A proline in a loop just past the end of a helix marks this site on the catalytic subunit of molybdopterin synthase from Thermodesulfobacteriota. The binder is a nanobody, numbered sequentially along its chain. The structures here are modeled, so read every effect on binding as a prediction rather than a measurement.

Target, possibly one domain of the protein: MFKVISSAEEMPSLDSLIQEINEKAQGKIGLVFSYTGIVREYSRNGTKVKGVRIKVDRDKLAEIIEEAQKLPGIFEVRAFVREGELKVGDYVMRLVGAGDFRDNVINSLTNVLNQIKESVTYKEEIPA

Starting nanobody: EVQLVESGGGLVQAGGSLRLSCVASGINANLPIMAWYRQPPGNERDWVATIRGDGTKYADSVKGRFTVSRDNAKNTLYLQMNSLEPEDTATYYCWDAIKRIWGQGTLVTVSS

This is the structural model for those sequences.
Amino acid sequence: MFKVISSAEEMPSLDSLIQEINEKAQGKIGLVFSYTGIVREYSRNGTKVKGVRIKVDRDKLAEIIEEAQKLPGIFEVRAFVREGELKVGDYVMRLVGAGDFRDNVINSLTNVLNQIKESVTYKEEIPA
Amino acid sequence: EVQLVESGGGLVQAGGSLRLSCVASGINANLPIMAWYRQPPGNERDWVATIRGDGTKYADSVKGRFTVSRDNAKNTLYLQMNSLEPEDTATYYCWDAIKRIWGQGTLVTVSS
């Protein structure tokens, strides 16, 4: 499951996501692994940043999440990606993966995260 | 530069069996996530099965009838298809989920 949310929308809490997934799984999962992306006040090269503007390729995001649901050991992957103008400290993305064993889930979520950053999100930093 | 070539398709009667092969060049046996998809005539490509290491996962429509396996020494992915039904008629493709490349496909026709 995925959702593209506006910069004004609240991102779902991790606690509520974990509780919902665990109840749905009925004993079939051994872990939930998560990633939350946060807007930093500096770029990778150290330049000061006051925000970011993000565009999201929805078709590609859907493809990546659907493929992830088909990986062995994966029970469910959920992604929430913000689109629009964000300020320092805002959540950019929340990615949650649940499944049977640690290696299956962590490796799967790492692959999903990398694909999203490479082909789904287009980020423009706003200099301070 | 990974190339995927499927083979083993053909005409088979309902209830029969077929084994598809996908030979892959450049596949890293430690990392590859490989899958089978199929495209029925005039329809979208549907997922069939995925293999990662020793782990497998199947679409509900093929579970119990199809088995995906791999021979790492030969860089070959297999799909054993048993109890075939006319609804299994499709072009079958292998998919490298890491490099995101498709094979050329092999046609399976299941007659009544």

At the start, the binder's CDR2 meets the target loop around Pro72, its CDR1 reaches target Leu71, and its CDR3 faces the helical Glu63 and Glu67. Each variant edits the binder and is compared with the reference, the best design so far.

What is the verdict on Ile33Phe/Thr50Gly?

Result: Strongly detrimental, by prediction. In the reference, CDR1's Ile33 packs against target Leu71, while CDR2's Thr50 rests on Pro72 and hydrogen-bonds to the Lys70 backbone. The variant has no reliable pose. Added bulk at 33 or the missing side chain at 50 could be responsible.

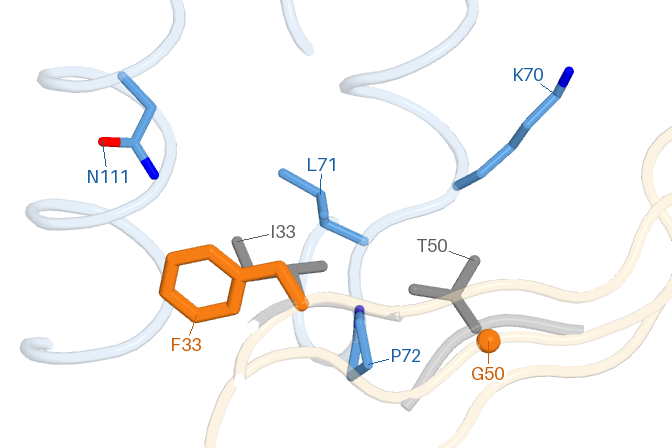
Ile33Phe/Thr50Gly overlaid on the reference pose near target Lys70, Leu71 and Pro72, with old side chains gray, new ones orange and target residues blue. In every panel, a dashed line is a polar contact in that particular model; only those that persist from model to model count as bonds in the text.

True or false: Thr50Asp/Gly55Leu changes binding very little.

Result: False; predicted binding deteriorates sharply, and the binder cannot be placed with confidence. Aspartate would bring a charge beside the target's nonpolar Pro72, and leucine adds bulk where CDR2's Gly55 only grazes that ring. Either may fit poorly.

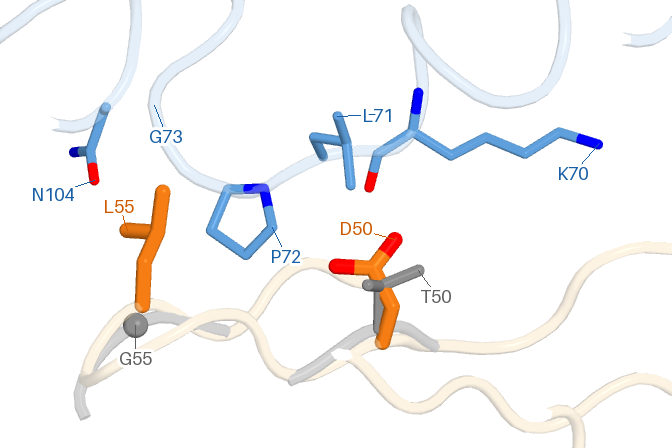
Thr50Asp/Gly55Leu overlaid on the reference pose near target Lys70 and Pro72.

Is Arg52Pro/Lys57His worth making?

Result: Probably not; binding is predicted to fall steeply. In CDR2, Arg52 hydrogen-bonds to target Ser108 and the backbones of Pro72 and Asn104, and Lys57 to the backbones of Gln69 and Ile74. Both also pack on Pro72. No dependable pose remains, perhaps because the shorter replacements cannot reach as far.

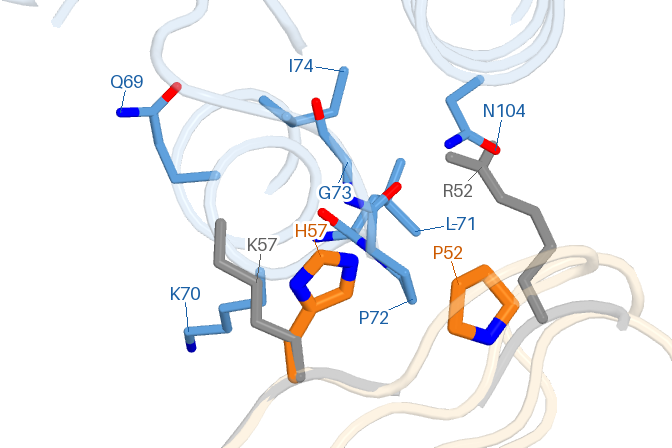
Arg52Pro/Lys57His overlaid on the reference pose near target Gln69, Pro72, Ile74 and Asn104.

Does Asn28Gly/Trp95Arg reduce the binder's hold?

Result: No, the predicted hold becomes firmer, and this variant becomes the reference. CDR3's Trp95 only brushes target Glu67, whereas Arg95 packs against it and forms salt bridges with Glu63 and Glu67. That charge pairing is the likely benefit, since CDR1 position 28 makes no lasting contact either way, though the edits are not separated. Elsewhere, binder Tyr37 gains a hydrogen bond to Glu67, Ile98 settles on Asn111, and the Ala97 backbone replaces Arg100 in bonding to Gln115.

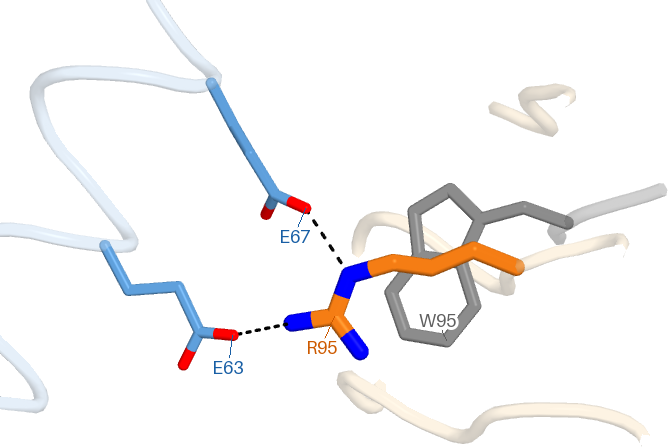
Trp95Arg with target Glu63 and Glu67.

Does binding get worse or better with Thr50Tyr/Gly55Ser?

Result: Much worse, the prediction says. Binder Thr50 lies against target Pro72 and Gly55 skims it, but the variant finds no convincing pose. A tyrosine ring may be too large here, although the serine could also contribute.

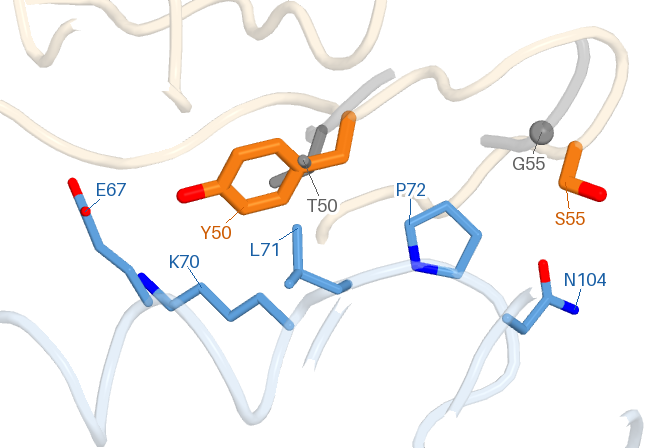
Thr50Tyr/Gly55Ser overlaid with target Lys70, Leu71 and Pro72.

What is the verdict on Lys57Val/Arg100Leu?

Result: Predicted to be highly detrimental, with no trustworthy pose. Valine cannot reproduce Lys57's side-chain hydrogen bonds to the target backbone, and leucine cannot form the salt bridges that CDR3's Arg100 makes with Glu63 and Glu67. Either loss could matter.

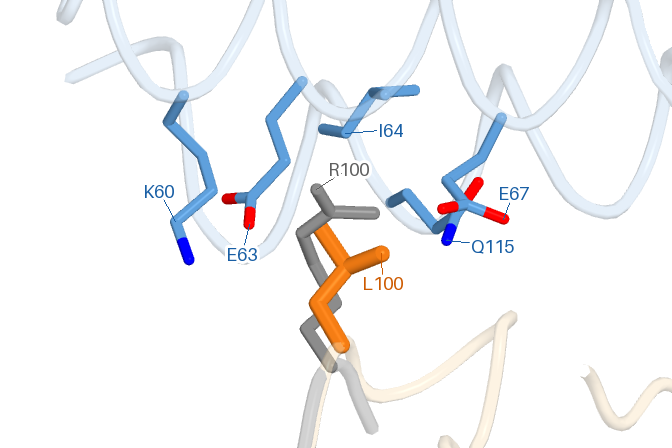
Arg100Leu near target Glu63, Glu67 and Gln115.

True or false: Thr56His/Ile98Val changes binding very little.

Result: True, as modeled, and the reference stays. CDR2 position 56 hardly meets target Pro72 with either side chain. In CDR3, Ile98's packing on Asn111 gives way to Val98's light touch on Gln115, and binder Ala97 loses its backbone bond to Gln115. These contacts seem to contribute little.

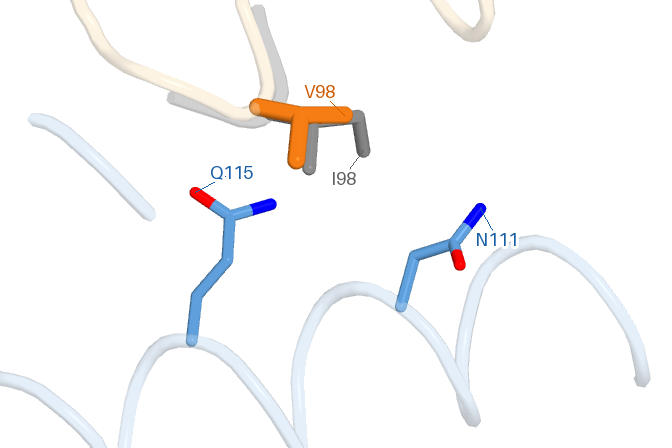
Ile98Val with target Asn111 and Gln115.

Is Arg95Asn worth making?

Result: Probably not; weaker binding is expected. The short, neutral asparagine makes no steady contact, giving up the salt bridges to target Glu63 and Glu67. Binder Tyr37 gains a hydrogen bond to Lys70, while Ala97 loses its bond to Gln115. This lone edit supports the value of a long, positive side chain at 95.

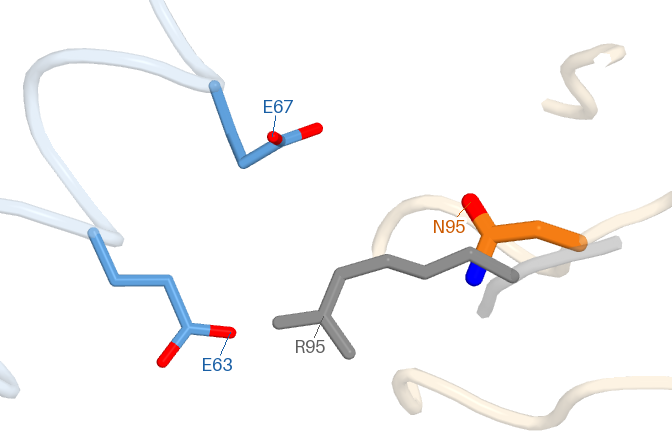
Arg95Asn with target Glu63 and Glu67.

Does Ala97Phe reduce the binder's hold?

Result: No, the modeled hold strengthens, and the edit joins the reference. Ala97 in CDR3 offers a backbone hydrogen bond to target Gln115; Phe97 instead packs against Glu67, Lys70 and Leu71. Covering the leucine and the nonpolar stems of its charged neighbors apparently outweighs losing the Tyr37 bond to Glu67 and the Arg95 bridge to Glu63. Binder Arg100 also regains its bond to Gln115.

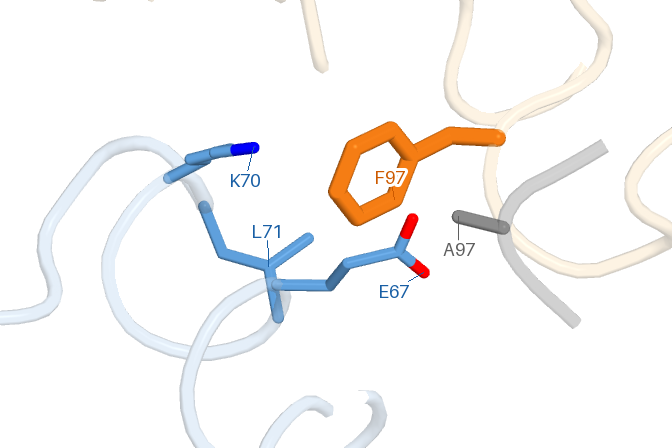
Ala97Phe with target Glu67, Lys70 and Leu71.

Does binding get worse or better with Ile98Arg/Arg100Tyr?

Result: Worse, most likely, going by the model. Arg98 scarcely touches target Asn111, on which Ile98 packs. Tyr100 only skims Glu63, Glu67 and Gln115, where Arg100 makes salt bridges and a hydrogen bond. Because position 98 tolerates valine, the lost charge at 100 is the likelier cause, though it is not isolated.

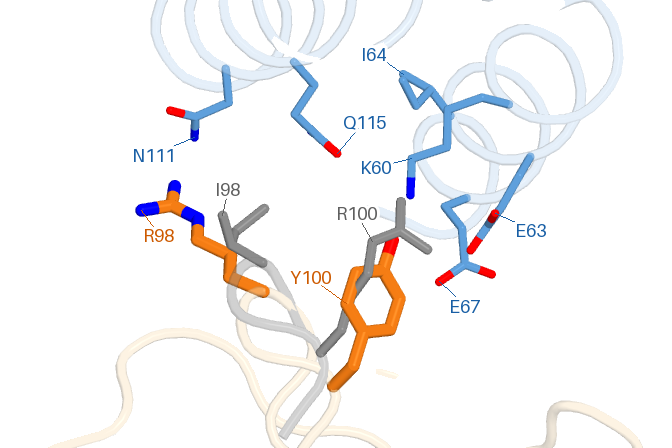
Ile98Arg/Arg100Tyr with target Glu63, Glu67, Asn111 and Gln115.

What is the verdict on Arg95Asn with Phe97 now in place?

Result: Detrimental, according to the prediction. Arg95 here bridges only to target Glu67, yet asparagine still costs that contact, and binder Arg100 loses its bond to Gln115. The phenylalanine's packing does not seem to make the charge dispensable.

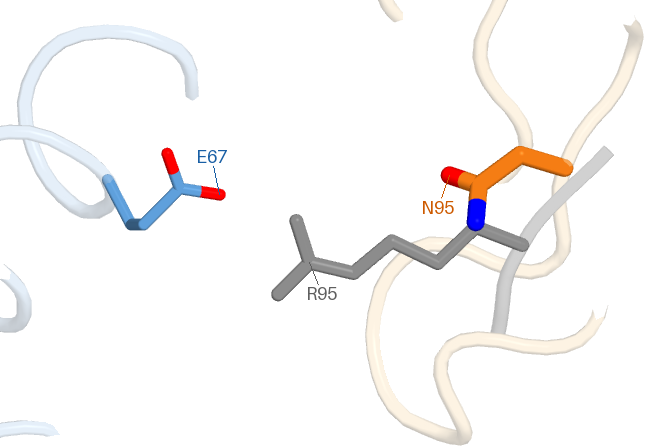
Arg95Asn with target Glu67.

True or false: Arg52Trp/Gly53Asn changes binding very little.

Result: False; predicted binding improves, making this the reference. Arg52's hydrogen bonds to target Ser108 and the Pro72 backbone give way to Trp52 packing across Leu71, Pro72, Asn107 and Ser108. A broad ring plausibly suits this surface between loop and helix. Neighboring position 53 makes no steady contact before or after, but an indirect contribution remains possible. Binder Arg95 recovers its bridge to Glu63, while Thr50 and Ile98 lose their packing on Pro72 and Asn111, respectively.

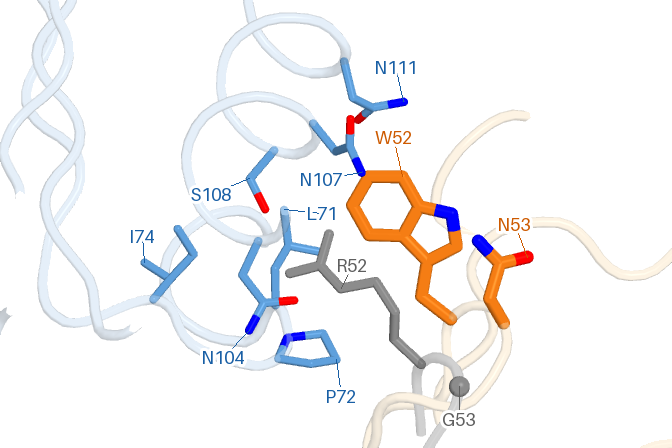
Arg52Trp/Gly53Asn with target Leu71, Pro72, Asn107 and Ser108.

Is Thr50Gln/Phe97Arg worth making?

Result: Probably not; a large loss of binding is predicted, and the pose becomes uncertain. Glutamine may be too long to keep Thr50's bond to the target Lys70 backbone. Arginine replaces the ring lying on Glu67, Lys70 and Leu71, and would put a positive charge near that lysine.

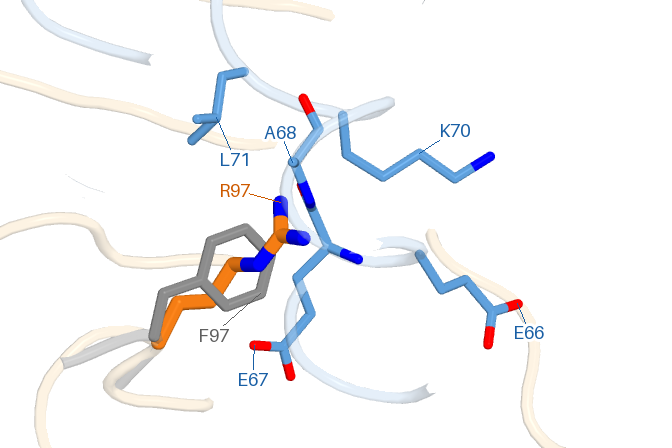
Phe97Arg overlaid on the reference pose near target Glu67, Lys70 and Leu71.

Does Arg95Ile/Arg100His reduce the binder's hold?

Result: Yes, the predicted hold is greatly reduced, with no clear pose. Arg95 pairs with target Glu63 and Glu67, while Arg100 pairs with Glu63 and hydrogen-bonds to Ser119. Nonpolar isoleucine and mostly neutral histidine probably leave this acidic patch without partners.

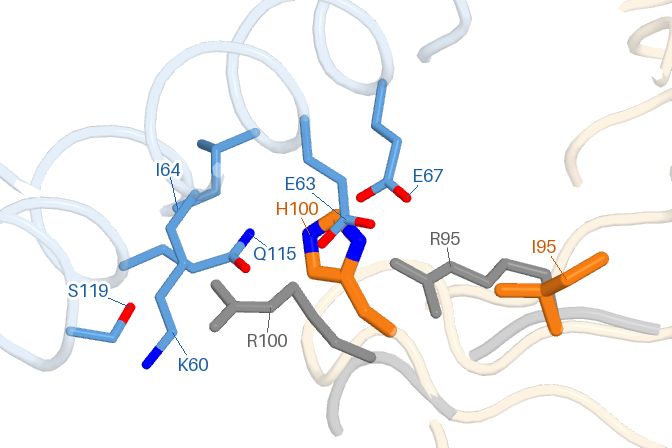
Arg95Ile/Arg100His overlaid on the reference pose near target Glu63, Glu67 and Ser119.

Does binding get worse or better with Arg95Ile/Phe97Thr?

Result: Most likely far worse, as the model yields no settled pose. The edits remove the charge facing target Glu63 and Glu67 together with the ring covering Lys70 and Leu71. Their separate shares are unknown.

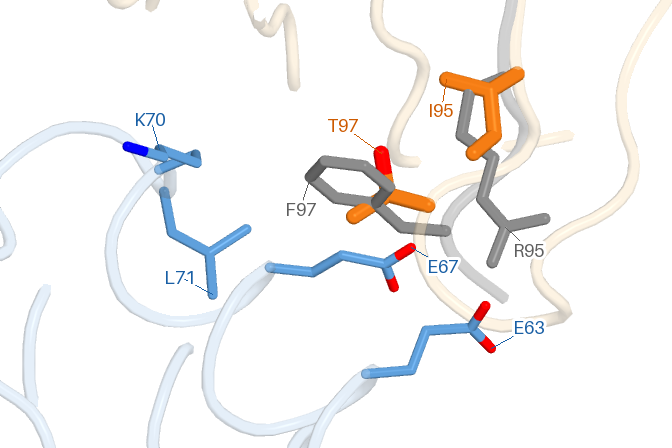
Arg95Ile/Phe97Thr overlaid on the reference pose near target Glu63, Glu67, Lys70 and Leu71.

What is the verdict on Ile33Phe alone?

Result: Severely detrimental in the prediction. Ile33's packing on target Leu71 gives way to an unresolved pose, suggesting too little room for a phenyl ring. This edit could therefore explain the Ile33Phe/Thr50Gly outcome without any harm from the glycine.

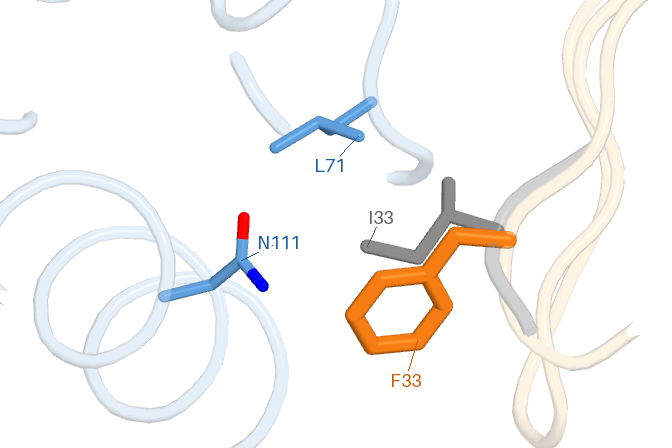
Ile33Phe overlaid on the reference pose near target Leu71 and Asn111.

True or false: Lys57Tyr changes binding very little.

Result: False; computed binding deteriorates greatly, leaving no credible pose. Lys57 lies along target Lys70 and Pro72 and bonds to the Gln69 and Ile74 backbones. A slender chain with a charged tip seems to suit this loop in a way that tyrosine does not, consistent with the histidine and valine variants.

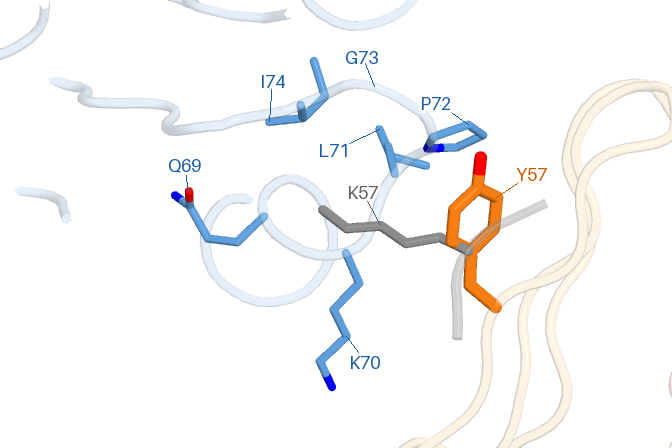
Lys57Tyr with target Gln69, Lys70, Pro72 and Ile74.

The best design overall carries Asn28Gly/Arg52Trp/Gly53Asn/Trp95Arg/Ala97Phe. It has a confidently modeled interface and is predicted to bind far better than the start.

Final nanobody: EVQLVESGGGLVQAGGSLRLSCVASGIGANLPIMAWYRQPPGNERDWVATIWNDGTKYADSVKGRFTVSRDNAKNTLYLQMNSLEPEDTATYYCRDFIKRIWGQGTLVTVSS

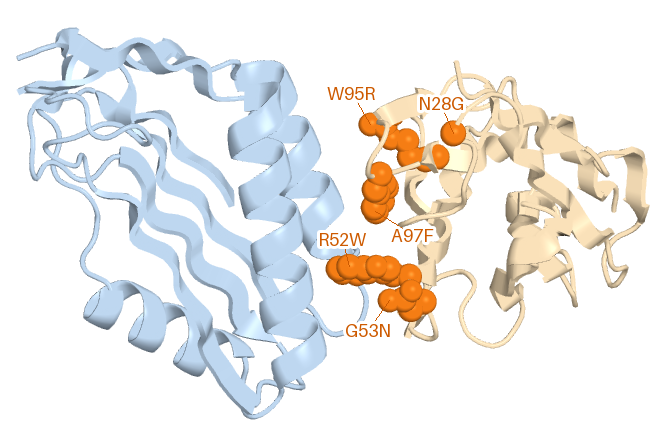
The final complex, with the target pale blue, the binder pale orange and side chains that differ from the start as orange spheres.

The predictions favor long, positive side chains facing target Glu63 and Glu67: arginine at binder 95 and, on less direct evidence, at 100, despite the target's nearby Lys60. They favor aromatic packing around Leu71, with phenylalanine at 97 and probably tryptophan at 52, which also covers Pro72. The target backbone from Gln69 to Ile74 appears best served by Lys57 and the small Thr50, although 50 is never edited alone. Binder Ile33 on Leu71 and the untested framework Trp47 on Lys70 complete the interface, while 56 and 98 look more forgiving. The predictions argue against removing the CDR3 arginines, replacing Lys57 or crowding position 33 with a ring.